Scientist: The target is a histidine kinase from Actinomycetes.

Target sequence: MRVADLLKKKGSSVVTLSASATVADLLNTLDDNKIGAVVVVDDDQVVGIVSERDVVHHLRGGVDTHAAVGSIMTDEVNTCAPEDELNDLAARMTEGRHRHMPVLRDGSLQGIVSIGDVVKARLDSLEAERDVLEDYLRR

Starting minibinder: SFEGLSPEELEEAKRELRVEIRAAIKRVDDLREWGIKVLSQKLADGDTSEDGKEIIRNLKSIIEVSIETKDILERIALKLD

The two are predicted to dock like this:
Amino acid sequence: MRVADLLKKKGSSVVTLSASATVADLLNTLDDNKIGAVVVVDDDQVVGIVSERDVVHHLRGGVDTHAAVGSIMTDEVNTCAPEDELNDLAARMTEGRHRHMPVLRDGSLQGIVSIGDVVKARLDSLEAERDVLEDYLRR
Amino acid sequence: SFEGLSPEELEEAKRELRVEIRAAIKRVDDLREWGIKVLSQKLADGDTSEDGKEIIRNLKSIIEVSIETKDILERIALKLD
């Protein structure tokens, strides 16, 4: 199973913000869409990613909700490609401590995947394989 | 509204994620236990056919991937601290 297969099941729309958006805008966006991370885009380029965890960390550090998202985002963005294998991605996300990864194809944002999405897809696949074997063994 | 995420909202989100991780670990353990039980039965049957060998390979794969998935889930749970 590849990242592209997961995006097809999950949907391709991606919530983004500009780096000049405020932390208040980010909080509303996370809450309105019930998501854990937002991709930061400027001039049609991915420039960062920011998560609920990032927001909480920086607010505890005294960051004002009027501050720009660009001031708290992770600007060394670890991304994946639609053709990447989910098993390899799960290991890579766990090792690198990446809970979310933007999916890029030729620099174009295709979506975002979470470690939860990847694990769920893996479990569903294993259970389906078990069910096929059980049916065969019962005849 | 200008209210940010409260510490209480973060702790609730972590608690919900921990519940989901525990449920996923139970699913993985069920898969592993099932795989071991059925593998033991197939090995005891002594089936040397190509179909029997393929079933044994598939059962071993389910067991191995279940163990790997549990390790990933446990690593995720440790990082919630």

Colleague: All the structures and binding effects we discuss are inferred by computation rather than measured.

Scientist: With the starting binder as our template, what do W34->R and I55->V do?

Colleague: They are predicted to be very damaging. In the template, W34 rests against target R130, L133 and E134 and hydrogen-bonds to E134, while binder I55 meets target Y136 and L137. The mutant cannot be placed reliably on the target. Lost hydrophobic packing is a plausible cause, but this pair alone cannot tell us which mutation matters. The template stays.

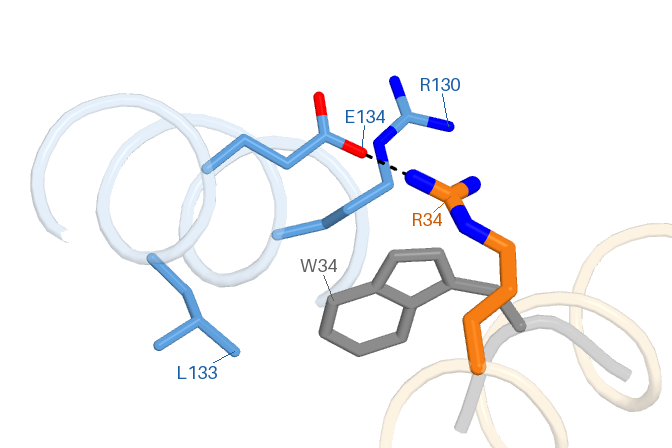
Binder W34->R, with the old side chain in gray, the new one in orange, and target R130, L133 and E134 in blue. Only one of the repeated predictions is pictured each time, with dashes for its possible hydrogen bonds; a bond that most other predictions lack is treated as absent in the text.

Scientist: What about R27->Y, V28->W, W34->K and T69->W?

Colleague: The modelled interface deteriorates sharply, so none is kept. Binder R27, V28 and T69 all touch target L123, and R27 forms salt bridges with target D124 and E127. No trustworthy binding mode emerges for the mutant. Large rings may crowd that shared spot, while lysine removes the aromatic surface at binder position 34.

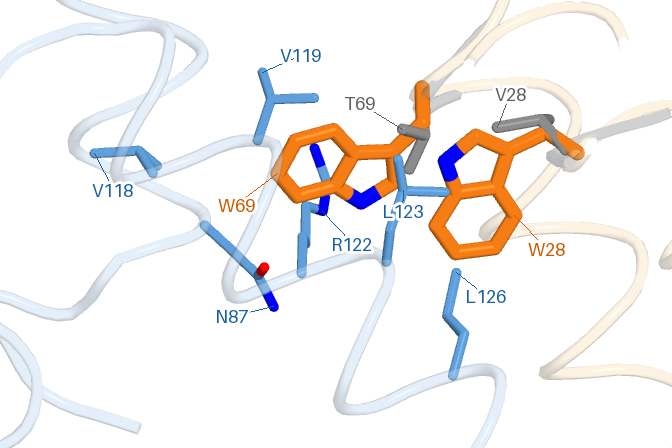
Binder T69->W and V28->W, overlaid on the template's pose, near target N87, V119, R122 and L123.

Scientist: And L5->I with K79->A?

Colleague: That pair is predicted to be tolerated, with no gain. Binder loop position 5 loses a faint contact with target E52. Binder K79 lies against target R97, positive beside positive, whereas alanine only grazes target R53 and R99. Relief from repulsion may be offset by lost packing. The template is unchanged.

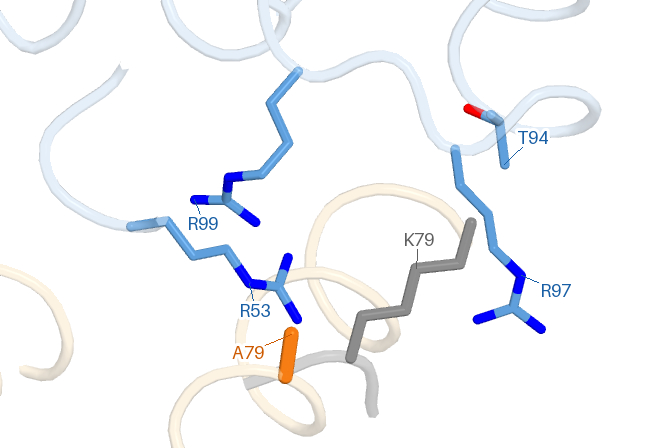
Binder K79->A with target R53, T94, R97 and R99.

Scientist: How do R27->L and D51->V fare?

Colleague: The modelled interface deteriorates, and both are dropped. Leucine at 27, in the binder's first helix, still touches target E127 but cannot form arginine's salt bridges. Binder V28 also loses target L123, and binder L31 loses target E127. The new V51 sits more firmly against target Y136, apparently too little to compensate.

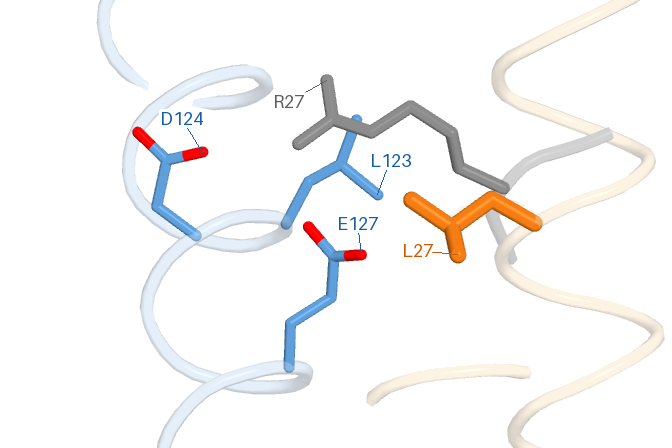
Binder R27->L beside target L123, D124 and E127.

Scientist: What happens with I72->Y and L73->F, in the second helix?

Colleague: Together they are predicted to be damaging. Y72 settles against target A90 and R122, which isoleucine only brushes, and F73 keeps leucine's contact with target V119. Despite some new contacts elsewhere, the salt bridges from binder E68 to target R122 and binder R27 to target D124 disappear. The larger rings may shift how the helices sit. We keep the template.

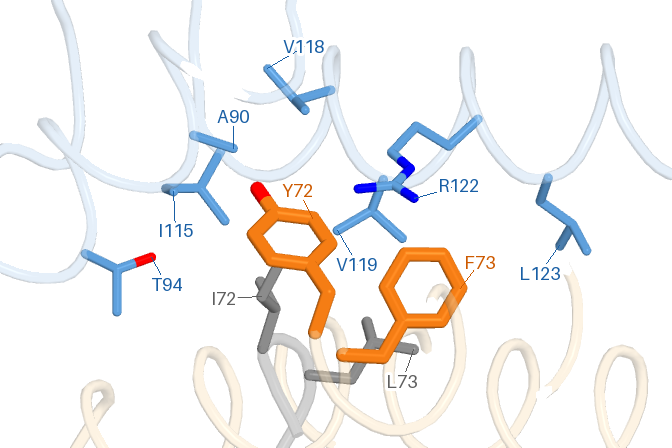
Binder I72->Y and L73->F among target A90, I115, V119 and R122.

Scientist: Suppose we make F2->L and R75->L.

Colleague: The modelled interface holds about level. L2, in the binder's N-terminal loop, reaches target L27, where phenylalanine has no lasting partner. Binder position 75 touches target T94 as either arginine or leucine. The added contact brings no clear benefit in this pair, so neither mutation is adopted.

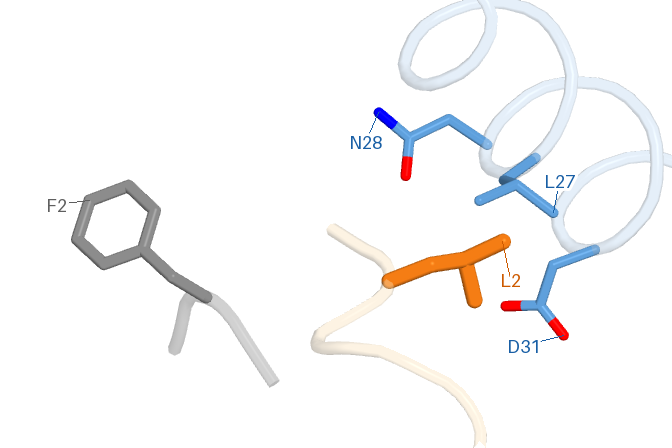
Binder F2->L, with the template overlaid on the new pose, near target L27, N28 and D31.

Scientist: What does I55->V do alone?

Colleague: It is predicted to be tolerated. The shorter side chain trades target Y136 and L137 for L133, so it still has a hydrophobic partner. The template stays, but this points to W34->R as the main problem in the first mutant.

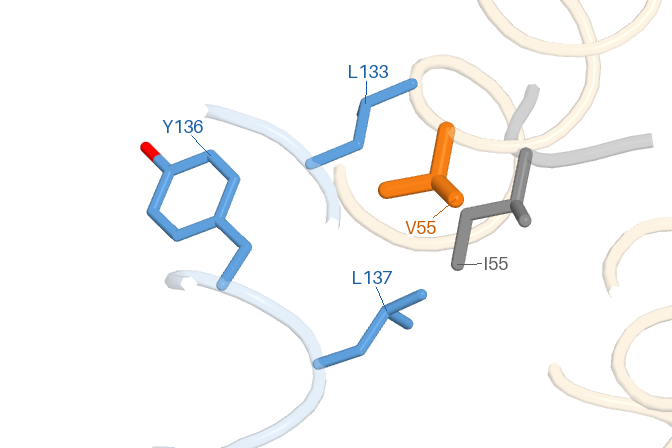
Binder I55->V with target L133, Y136 and L137.

Scientist: How about E3->I and V65->I?

Colleague: The modelled interface improves, and this becomes the template. Binder E3 has no stable contact, but I3 nestles against target L27, E52 and V55, and binder residues 2 and 3 both gain backbone hydrogen bonds with target E52. Replacing an acid near that glutamate with a hydrophobic group may let the loop settle. Binder I65 keeps target L126 and adds R122, so either mutation could contribute.

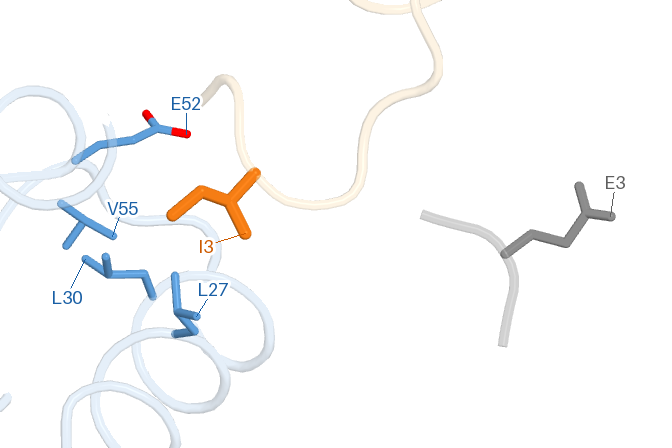
Binder E3->I, with the earlier binder overlaid on the new pose, near target L27, L30, E52 and V55.

Scientist: From there, what of V28->L, W34->F, T69->S and R75->E?

Colleague: The set is predicted to be tolerated, without displacing the template. Binder L28 still meets target L123. F34 covers target R130, L133 and E134 as tryptophan does, minus the hydrogen bond, which suggests the ring matters more than that bond. Binder S69 loses threonine's hydrogen bond to target R122, and binder E75 lets go of target T94.

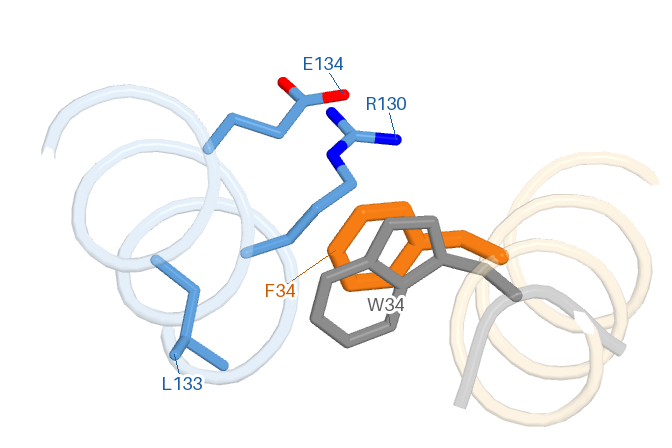
Binder W34->F against target R130, L133 and E134.

Scientist: And V28->F by itself?

Colleague: That is predicted to be advantageous. Valine reaches only target L123, while phenylalanine spans V119, L123 and L126, a hydrophobic strip along successive turns of the target helix. Fuller coverage there seems to outweigh lost contacts from binder I55 to target L137 and binder I62 to target L126. F28 joins the template.

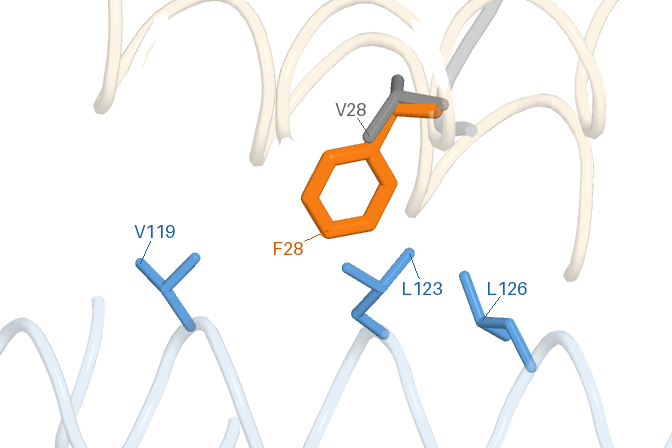
Binder V28->F with target V119, L123 and L126.

Scientist: What comes of W34->F, N58->R, E68->D and I76->L?

Colleague: The modelled interface improves, and all four enter the template. Binder N58 hardly reaches the target, but R58 forms a salt bridge with target E129 and lies against L133. The others preserve existing roles: F34 covers the same patch, D68 pairs with target R122, and L76 touches target I115. The new charge pair is an appealing explanation, though no mutant isolates it.

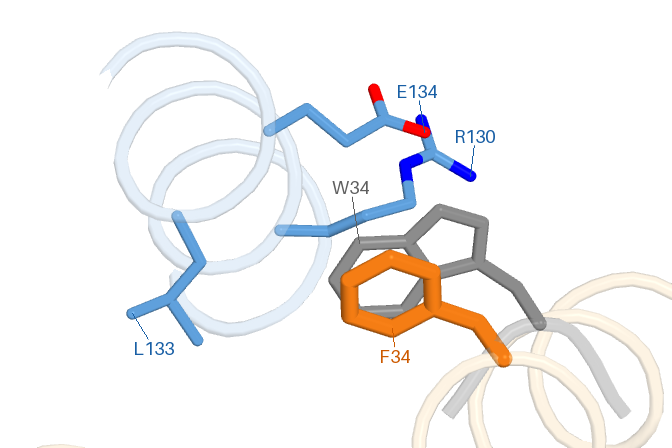
Binder W34->F beside target R130, L133 and E134.

Scientist: What if we introduce F28->M and F34->E?

Colleague: They are predicted to be severely damaging, and we discard them. The template's rings cover target R122, L123 and L126, and target R130, L133 and E134, respectively. With no dependable placement for the mutant, I can only infer that methionine fills its space less well or that glutamate is poorly suited beside a leucine and another acid.

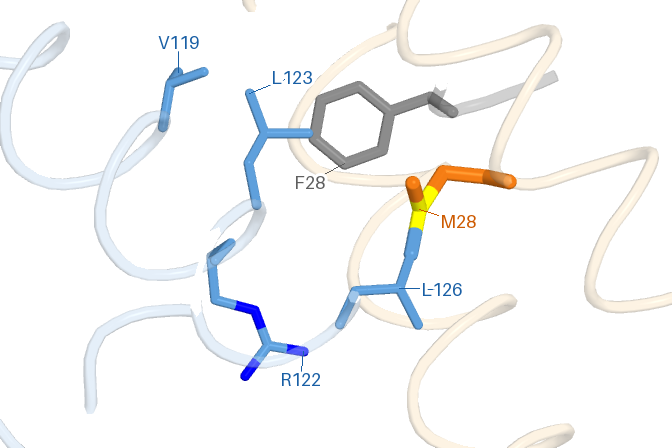
Binder F28->M with target V119, R122, L123 and L126.

Scientist: Take R27->P, L31->V, R58->L and I72->V.

Colleague: Here the modelled interface deteriorates greatly, so the template stands. The mutant's position is too uncertain to assign contacts. Proline and leucine cannot reproduce the arginines' salt bridges to target E127 and E129, and proline may disrupt the first helix. The valines also shorten side chains that reach target L126 and I115. Any of these could matter.

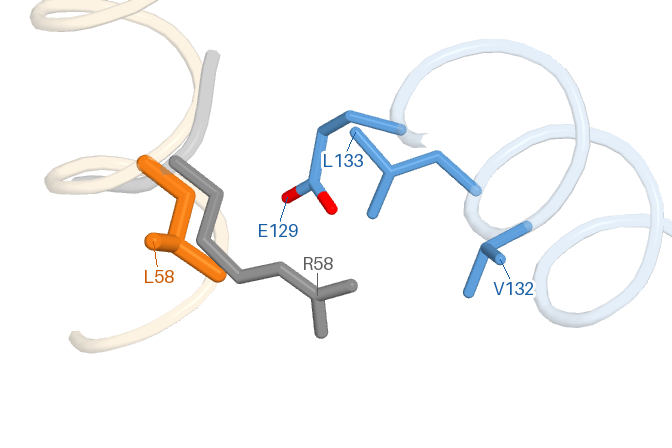
Binder R58->L, overlaid on the template's pose, near target E129, V132 and L133.

Scientist: How does L31->H with T69->W turn out?

Colleague: It is predicted to be strongly damaging. W69 spreads over target L86, N87, A90 and V118 and hydrogen-bonds to N87, but threonine's hydrogen bond to target R122 goes, as does binder D68's salt bridge. The more polar H31 keeps target L126 and E127 but loses R130. The tryptophan may wedge the helices out of position, though histidine could share the blame. Neither is retained.

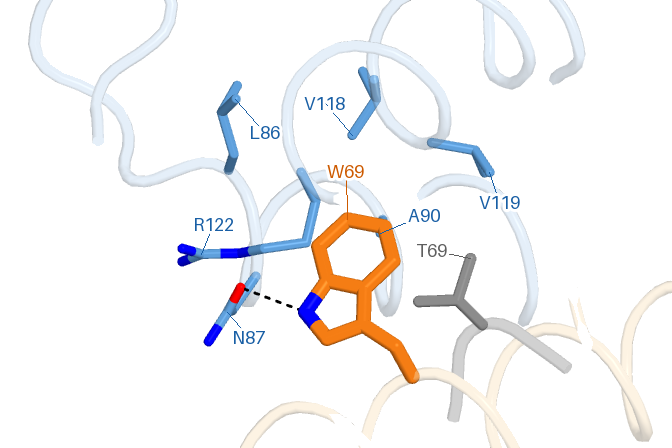
Binder T69->W among target L86, N87, A90, V118, V119 and R122.

Scientist: And S1->F plus L73->D?

Colleague: The modelled interface deteriorates drastically. In the template, which we keep, S1 hydrogen-bonds to target E52 and binder L73 rests on target V119. The mutant has no convincing docked arrangement. Phenylalanine lacks serine's hydroxyl, and burying aspartate against valine is probably costly, but the effects cannot be separated.

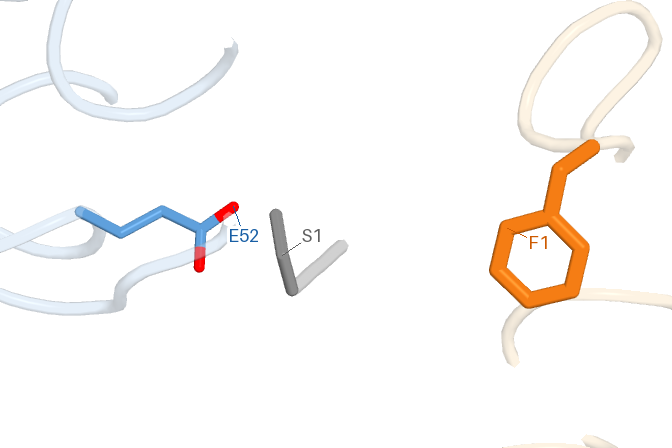
Binder S1->F, overlaid on the template's pose, near target E52.

Scientist: What do R75->E and K79->E do?

Colleague: These charge reversals are predicted to be advantageous, giving a new template. Before, binder R75 only skims target T94, and binder K79 sits near the like charge of target R97. Now E75 forms a salt bridge with target R97, and E79 with target R53 and R99. Acids appear to complement this basic patch. E75 finds no steady partner in the earlier mutant that retains K79, so its role may depend on its neighbours.

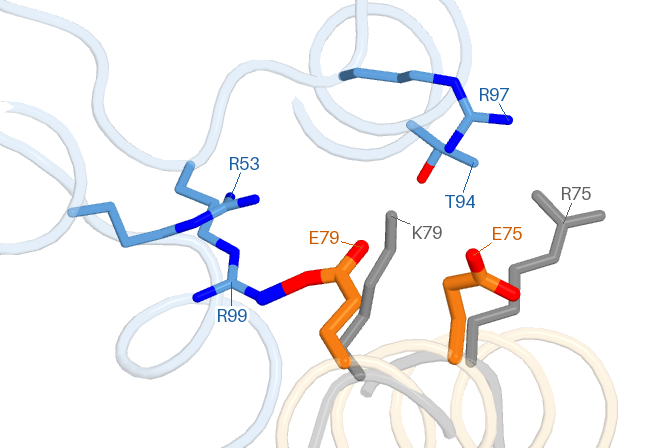
Binder K79->E and R75->E with target R53, T94, R97 and R99.

Scientist: How about I55->V together with T69->S?

Colleague: The modelled interface is essentially unchanged. V55 keeps isoleucine's contacts with target L133 and Y136. S69 gives up threonine's packing against target V119 and R122 but here retains the hydrogen bond to R122. Both positions seem to accept a slightly smaller residue, though the template remains as it is.

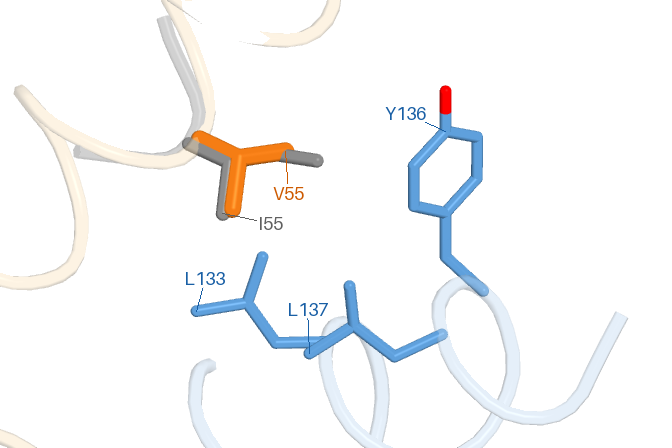
Binder I55->V beside target L133, Y136 and L137.

Scientist: And G35->A with G52->I?

Colleague: They are predicted to be tolerated, with no advantage to carry forward. Neither helical position makes lasting contact with the target before or after, which probably explains the indifference.

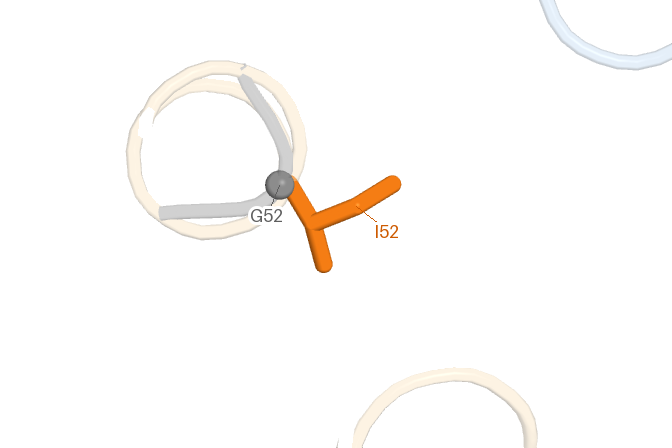
Binder G52->I, with no target residue close enough to draw.

Scientist: What happens with I3->E and F28->V?

Colleague: Restoring these starting residues is predicted to be highly damaging. E3 releases target L27, E52 and V55, and the loop's backbone hydrogen bonds vanish. V28 holds only target L123, losing R122 and L126. This agrees with the earlier gains from mutants carrying I3 and F28, and both stay in the template.

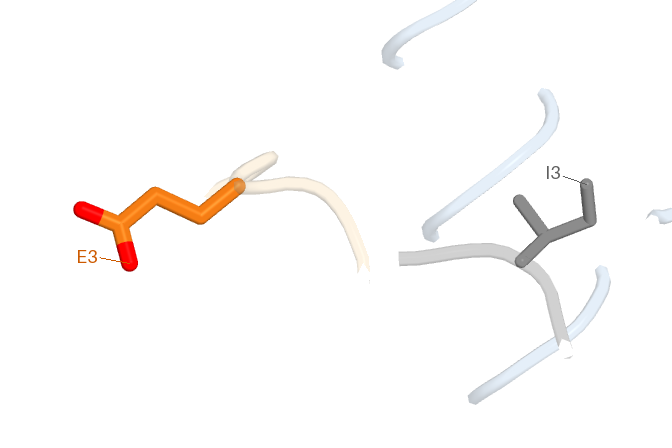
Binder I3->E, with the template overlaid on the new pose and no target residue close enough to draw.

Scientist: Which design comes out best overall?

Colleague: The current template, which is predicted to bind far better than the start. It carries E3->I, V28->F, W34->F, N58->R, V65->I, E68->D, R75->E, I76->L and K79->E.

Final sequence: SFIGLSPEELEEAKRELRVEIRAAIKRFDDLREFGIKVLSQKLADGDTSEDGKEIIRRLKSIIEISIDTKDILEELALELD

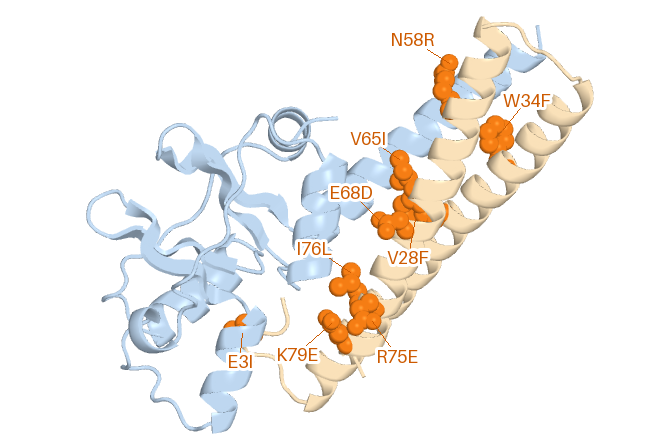
The final complex, with the target in pale blue, the binder in pale orange, and side chains that differ from the start as orange spheres.

Scientist: So what does this target want from a binder?

Colleague: The predictions favor a hydrophobic face along the target's helical stretch from I115 to Y136. On the binder, that means phenylalanine at 28 and an aromatic ring at 34, supported by aliphatic residues at 31, 55, 65, 72, 73 and 76. Isoleucine at 3 appears to anchor the loop against target L27, E52 and V55.

Around that face, they favor complementary charges: binder arginines at 27 and 58 for target E127 and E129, an acid at binder 68 for target R122, and acids at binder 75 and 79 for target R97, R53 and R99. Binder position 69 suits a small residue such as threonine or serine.

They disfavor charges at binder 34 or 73, tryptophan at 69, paired rings at 72 and 73, and removal of R27, although those warnings come from combined mutations. Added bulk looks useful where it covers hydrophobic target surface while leaving nearby salt bridges intact.